The binder covers an exposed strand edge, a neighboring helix and nearby loops on an acetolactate synthase 3 regulatory subunit domain protein from Chromatiales. The structures and effects on binding described here all come from computation, not experiment.

Target sequence: MNHTLRMTIQKVEGAIIRLLGLIERRGFSVTGMNAHADEAAQRVEITVHVNSSGRSIETLAKQIEKLYDVHSVACLTAAEPRPVLKESVAC

Starting minibinder, 90 residues: NMYILFPKNREIRKLGMHIADRLVMINSKGSSEEEVKRHMKSYKRLAKRFGPEKTYNEVERILREAVLKSLQEEVLEEILKGLKEIVENQ

This is the structural model for those sequences.
């Protein structure tokens, strides 16, 4: 199953690798990401595309919210190809 | 925005995640020689951990395939140049 997570995280070295590492450790394969750094806010808006068999995306999102570096997490509907700059259907 | 695709091979994907963390975090304002040296030192650590050829190949792939709107191209070019020299001097 394919899922898309939209997150806002702190702009600090290591935040992305800690986020992606948690996702992989929970049995999700990270297939791609899109990120935009906001220097003024010191935040990164990040969208991560994941694939798994039968694992709960809701459980993963709760674990991600516990990370010190993570401000917010939302699940998006994965209706469009993720590598291109097309609009996705929002959840 | 920076789009990065990760390969299916788990070891290469892990390397790509470390590269992504460094590339997205690069300051989009002007770079000093000190910042370039710091980034190069960081990438040399990746090259030791994952192998210099693998690290060069993944940095190059990501930069060629990604949309790099907020990155400083001079920093990236110096990083690639440094990694290429490491590979060539093996």
């Amino acid at each position: 199953m394919n899922h898309t997570l939209r997150m806002t995280i702190q702009k600090v070295e290591g935040a992305i690798i800690r986020l992606l590492g948690l996702i992989e450790r929970r049995g999700f394969s990270v297939t791609g990401m899109n990120a935009h750094a906001d220097e003024a806010a010191q935040r990164v808006e990040i969208t991560v595309h994941v694939n798994s068999s039968g694992r709960s995306i809701e459980t993963l999102a709760k674990q991600i919210e516990k990370l010190y570096d993570v401000h917010s997490v939302a699940c998006l509907t994965a209706a469009e190809p993720r590598p291109v700059l097309k609009e996705s259907v929002a959840c | 925005n920076m789009y990065i695709l990760f390969p299916k091979n788990r070891e290469i994907r892990k390397l790509g995640m470390h590269i992504a963390d460094r590339l997205v975090m690069i300051n989009s304002k002007g770079s000093s020689e000190e910042e370039v040296k710091r980034h190069m030192k960081s990438y040399k650590r990746l090259a030791k951990r994952f192998g210099p050829e693998k690290t060069y190949n993944e940095v190059e792939r990501i930069l060629r395939e990604a949309v790099l709107k907020s990155l400083q191209e001079e920093v990236l070019e110096e990083i690639l140049k440094g990694l290429k020299e490491i590979v060539e001097n093996q």

The binder's first strand pairs with the target's along Thr31 to Ala35, while its first helix lies across target Ile16, Ile17, Leu20 and Glu24. Each candidate is made from, and compared with, the best design so far, which I call the template.

We begin with A20I, in the binder's helix, where alanine rests against target Met33. The model estimates that this edit greatly diminishes binding. Isoleucine still meets Met33, but binder Val24 loses target Ala35, and binder Met25 loses target Ile16 and Val44. The branched side chain probably wedges the helix away from the surface.

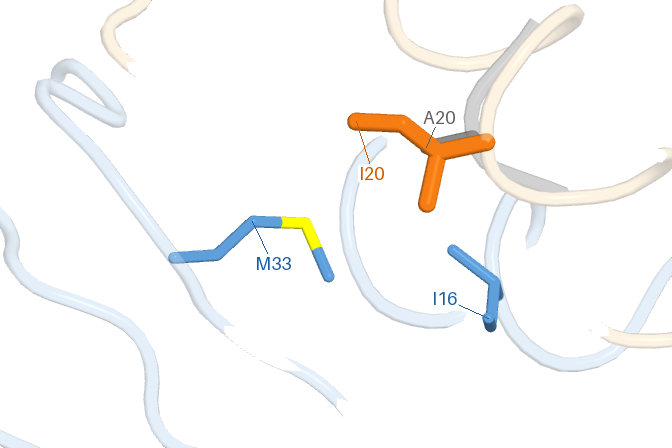
A20I beside target Ile16 and Met33, with the old side chain gray, the new one orange and target residues blue. Here and below, any dashes link polar atoms that lie close in one sampled model; the discussion ignores those that don't recur across predictions.

I26V shortens a binder loop residue that only grazes target Glu39. We'd expect binding on par with the template's. Valine makes no lasting contact, and a salt bridge appears between binder Arg22 and target Glu13 without evident gain. The position seems peripheral, and isoleucine stays.

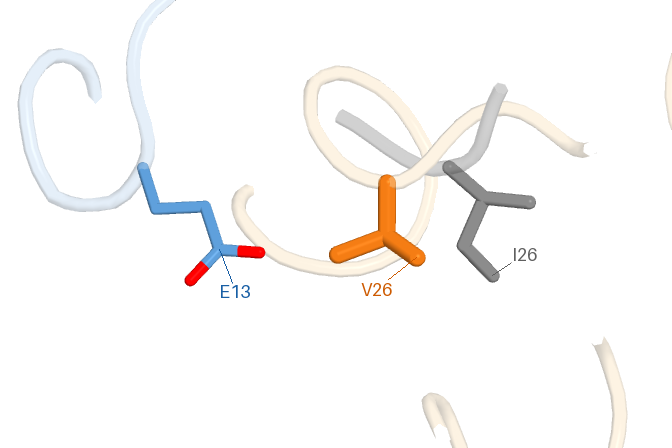
I26V, shown with target Glu13.

Y3W replaces a strand tyrosine that lies against target Asn34, Pro83, Val84 and Leu85 and hydrogen-bonds to the Val84 backbone. With this edit, predicted binding stays about level. Tryptophan leaves the target's tail for Gly32, Met33, Asn34, Thr47 and His49; the Arg22 bridge appears again, and binder Asp21 loses its packing with target Gly14. This looks like an even trade of surfaces, and the template keeps tyrosine.

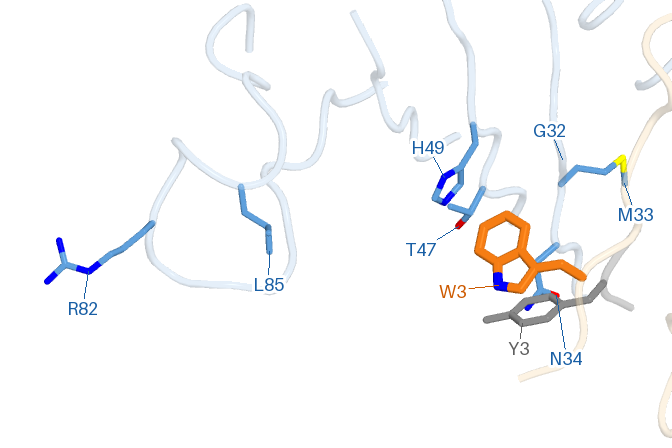
Y3W among target Gly32, Met33, Asn34, Thr47, His49, Arg82 and Leu85.

F6L/D21A alters both strand and helix. Binder Phe6 covers target Val30 through Met33 and pairs with the Thr31 backbone, while binder Asp21 hydrogen-bonds to the backbone of target Gly14, Ile16 and Ile17. Per the model, the pair probably impairs recognition severely. No reliable complex emerges, and losing the ring, the carboxylate or both could be responsible.

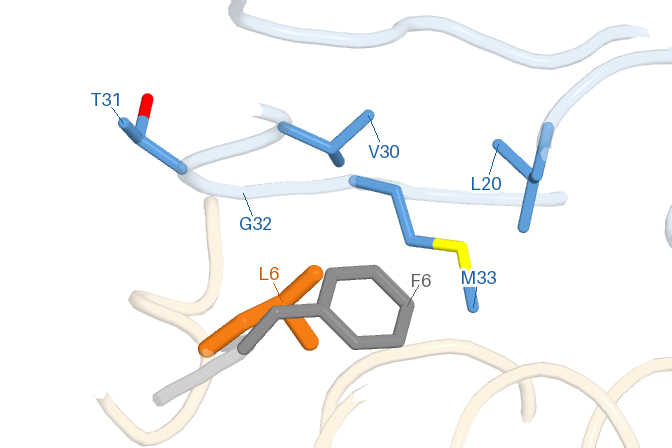
The F6L edit with target Leu20 and Val30 through Met33.

In L5N/M17G, the binder's strand gives up a leucine touching target Pro83, and its helix a methionine touching target Leu20, Glu24 and Val30. With both in place, the binder is predicted to hold far more loosely, and its placement becomes uncertain. Glycine removes a hydrophobic contact and tends to destabilize helices, though the asparagine may share the blame.

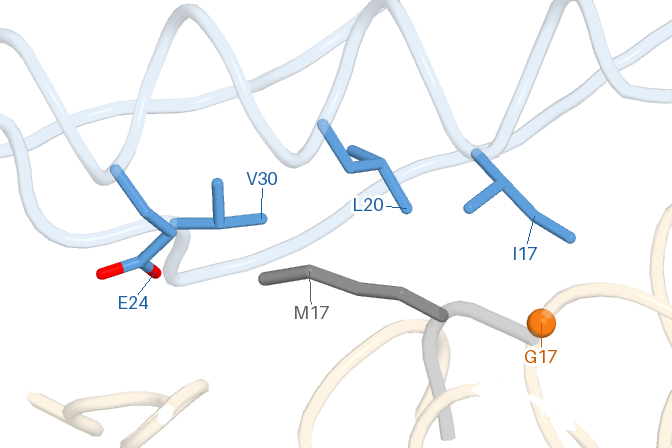
The M17G edit facing target Ile17, Leu20, Glu24 and Val30.

F6Y adds just a hydroxyl to the binder ring covering target Val30 through Met33. In the calculation, this candidate falls far short of the template. The model cannot dock it with confidence, so I can only infer that the site lacks room or a partner for the hydroxyl.

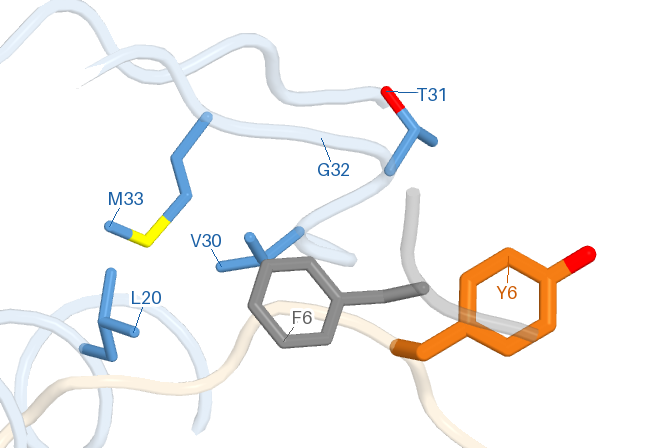
F6Y overlaid on the template's pose, near target Leu20 and Val30 through Met33.

F6H puts a smaller, polar ring in place of that phenylalanine, over the same target strand. The model estimates a steep loss of binding. Again there is no dependable structure, but burying imidazole nitrogens among nonpolar groups would plausibly be costly.

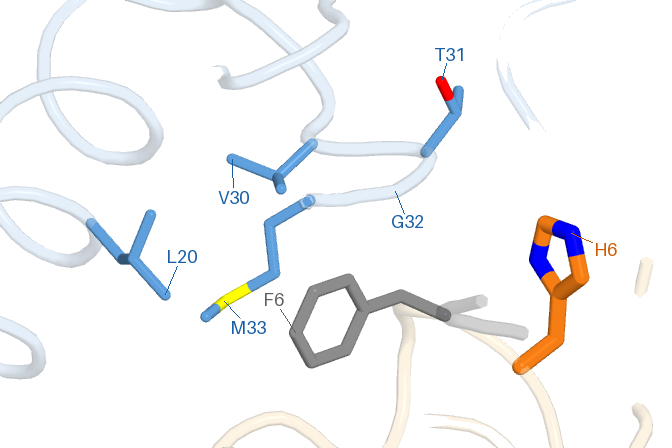
F6H overlaid on the template's pose, with target Leu20 and Val30 through Met33.

F6W offers target Val30 through Met33 a larger aromatic than the phenylalanine they normally meet. We'd expect much weaker binding than the template's. The model settles on no clear arrangement; perhaps the indole is too big for the space between the paired strands and target Leu20.

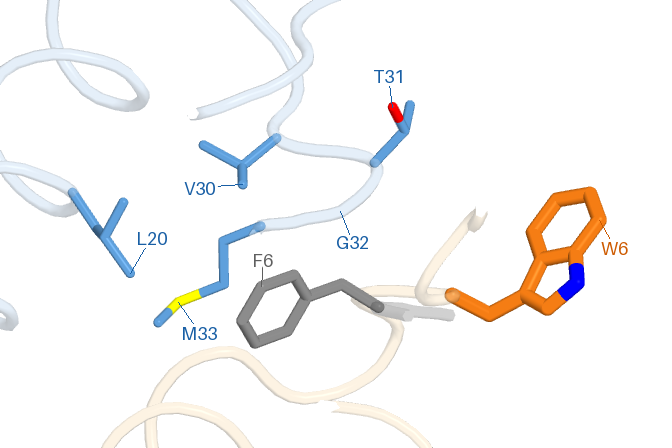
F6W on the template's pose, beside target Leu20 and Val30 through Met33.

F6W/R13N combines that replacement of Phe6 with an edit to binder Arg13, a helix residue salt-bridged to target Glu24. If both are applied, predicted binding drops sharply. The complex is again poorly defined, and since tryptophan alone does as much, we learn little about the asparagine.

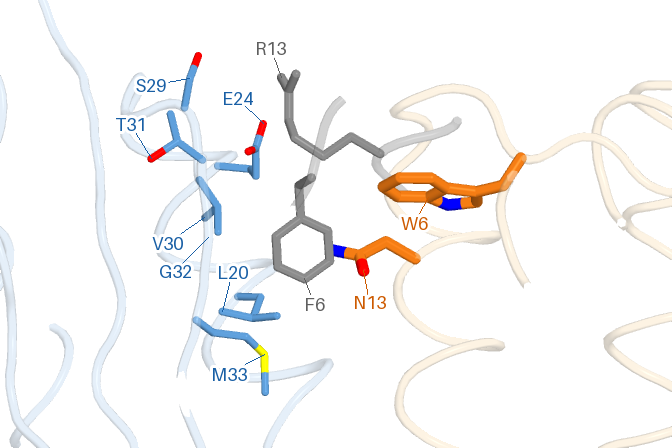
F6W/R13N on the template's pose, with target Leu20, Glu24 and Ser29 through Met33.

R13Y/V24F puts aromatics at two binder helix positions: the arginine paired with target Glu24, and a valine nestled against target Ile16, Ala35 and Val44. Per the model, recognition probably suffers badly. With no trustworthy pose, I cannot separate the loss of charge from possible crowding by either ring.

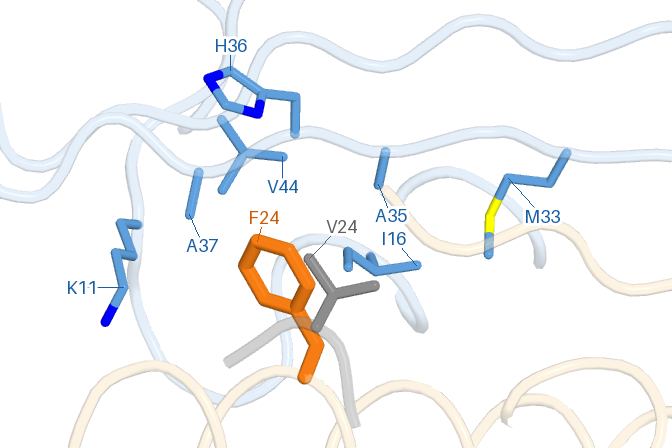
The V24F edit near target Lys11, Ile16, Met33, Ala35 and Val44.

N1K/R13N changes the binder's first residue, which touches target Asn34, along with the arginine that bridges to target Glu24. Once these edits are made, the modelled binder holds more loosely. Lys1 sits near the like-charged target Arg6, and Asn13 merely brushes target Val30. Repulsion and the missing salt bridge may both contribute.

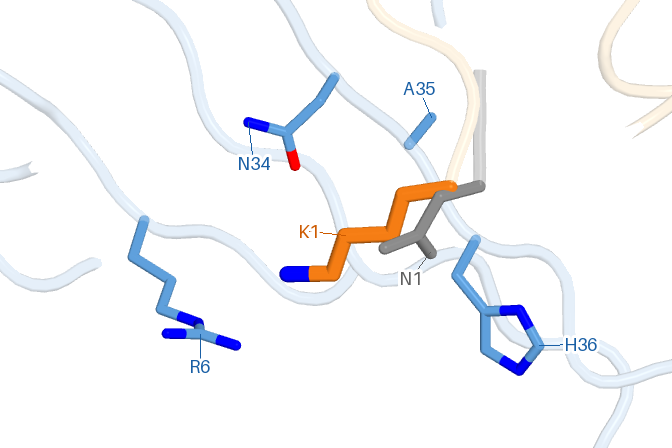
The N1K edit near target Arg6, Asn34, Ala35 and His36.

R13Y by itself tests the binder's salt bridge to target Glu24. As modelled, it underperforms the template by a wide margin, with no convincing docked structure. Tyrosine thus suffices for a loss like that of R13Y/V24F, leaving V24F unjudged. Because N1K/R13N also removes the charge yet suffers less, the ring's bulk probably adds to the cost.

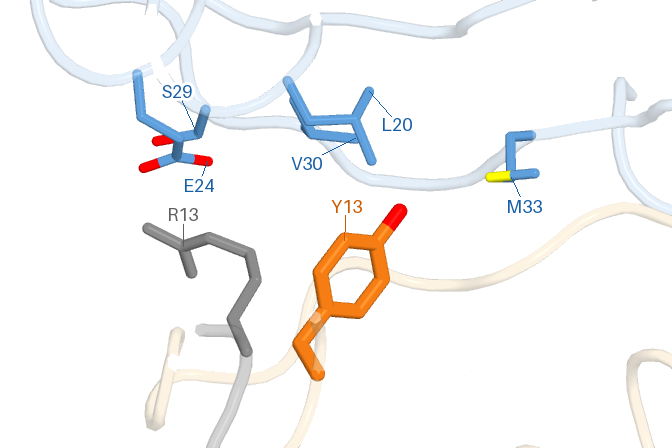
R13Y on the template's pose, with target Leu20, Glu24, Ser29, Val30 and Met33.

F6N sets a small amide where the binder's phenyl ring covers target Val30 through Met33. The model estimates that binding is greatly reduced, and it cannot place the binder reliably. Larger, smaller and more polar replacements all fare poorly, suggesting that the site selects for both shape and nonpolar character.

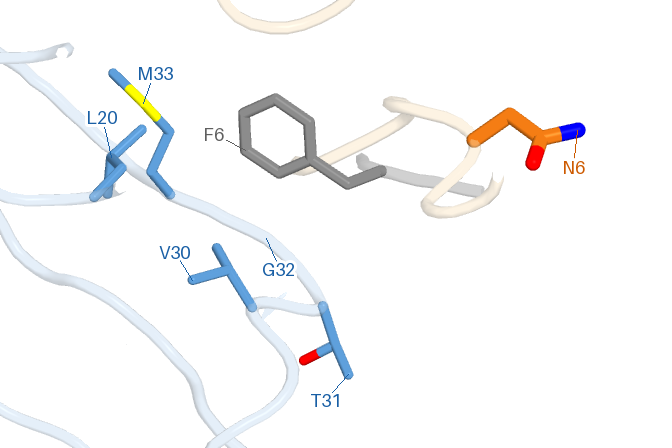
F6N on the template's pose, near target Leu20 and Val30 through Met33.

D21E lengthens the binder carboxylate that hydrogen-bonds to the backbone of target Gly14, Ile16 and Ile17. Here we'd expect stronger binding than the template's. Glutamate keeps the same partners, while binder Met25 loses target Val44, so the contacts alone do not explain the gain. A carboxylate suits the free amides at the start of a target helix, and glutamate may reach them more comfortably while also favoring the binder's own helix. This candidate becomes the template.

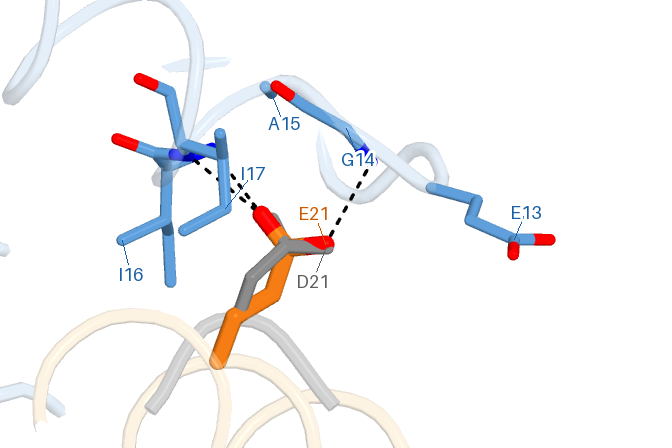
D21E beside target Glu13 through Ile17.

R22Y replaces a binder helix arginine that, in this template, forms a salt bridge with target Glu13. With the edit applied, predicted binding goes down. Tyrosine finds no stable partner on the target, so the lost charge pair is the likely cause, and arginine stays.

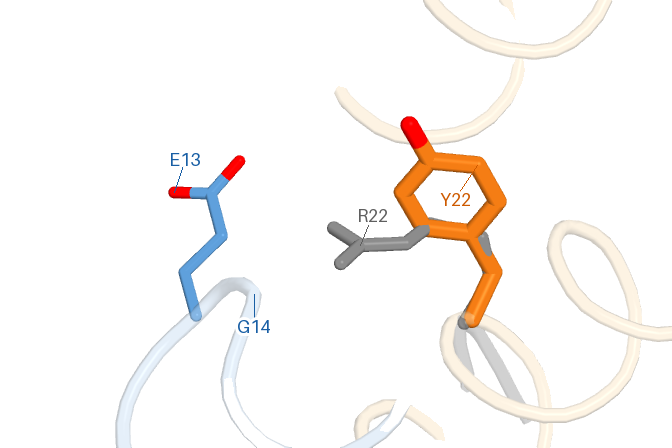
R22Y with target Glu13 and Gly14.

M2I/E73R changes a binder strand methionine, now only skimming target Asn34, and a glutamate in the binder's fourth helix with no persistent target contact. Per the model, the pair probably enhances recognition greatly. Ile2 makes a backbone hydrogen bond with target Ala35, as methionine did in the starting design, while Arg73 stays clear of the interface. Binder Asn1 and Ser28 gain hydrogen bonds to target Asn34 and Glu39, and Met25 shifts from target Ile16 to Glu13; binder Tyr3 and Val24 lose target His49 and Ala35, respectively. Beta-branched isoleucine may steady the strand pairing, but neither edit is tested alone. Both pass into the template.

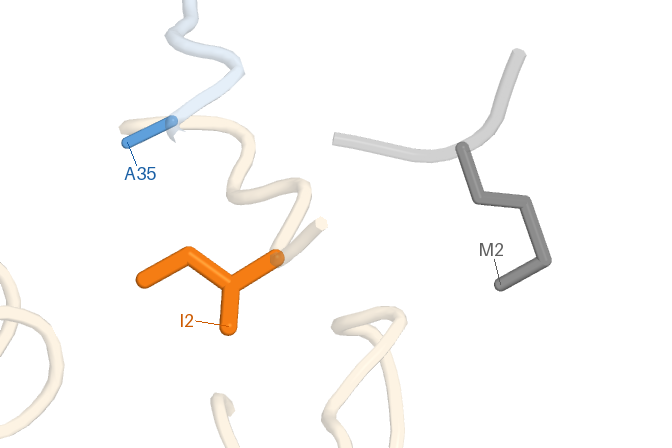
The M2I edit at target Ala35, with the old binder overlaid on the new pose.

R13Q/R22Y replaces the binder arginines bridging to target Glu24 and Glu13. With both edits, the binder is predicted to hold more loosely. Gln13 hydrogen-bonds to the target Val30 backbone, Tyr22 has no lasting contact, and binder Met25 loses target Glu13. Binder Glu21 is no longer close to that like charge, but this relief apparently cannot offset the losses. Since R22Y was already costly alone, glutamine's share is unclear.

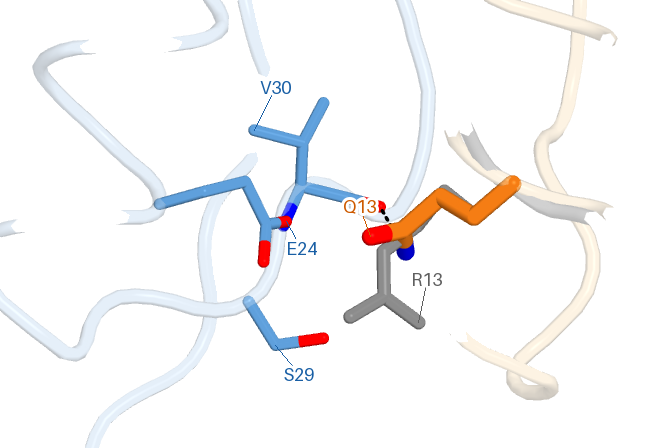
The R13Q edit near target Glu24, Ser29 and Val30, with the old binder overlaid on the new pose.

The best design is therefore M2I/D21E/E73R, with a confidently modelled interface and far stronger predicted binding than the starting binder.

Its sequence: NIYILFPKNREIRKLGMHIAERLVMINSKGSSEEEVKRHMKSYKRLAKRFGPEKTYNEVERILREAVLKSLQREVLEEILKGLKEIVENQ

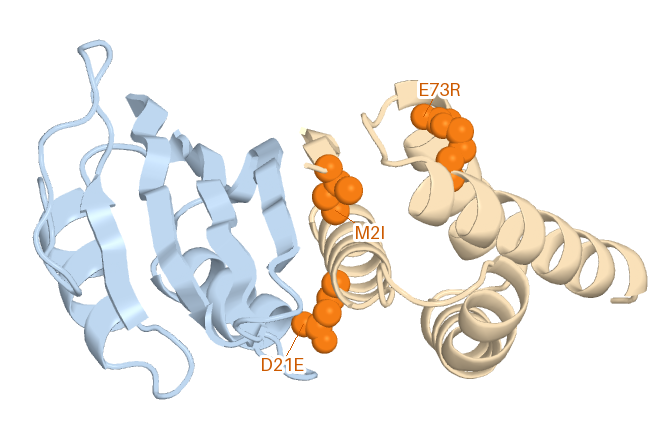
The final complex, with the target pale blue, the binder pale orange and the side chains that differ from the start as orange spheres.

For this target, the predictions favor a strand whose backbone pairs with target Thr31, Met33 and Ala35 through binder positions 6, 4 and 2. Position 6 wants phenylalanine, and isoleucine at 2 is favored, at least alongside Arg73. On the binder's helix, they favor small alanine at 20 against target Met33, glutamate at 21 capping the target helix, and arginines at 13 and 22 for target Glu24 and Glu13. Binder Met17 and Val24 supply nonpolar packing worth keeping, though neither is edited alone, while positions 3 and 26 tolerate the similar residues tried. The predictions argue against extra bulk at 20, any change of size or polarity at 6, aromatics in place of the arginines and, more tentatively, a positive charge at position 1 beside target Arg6.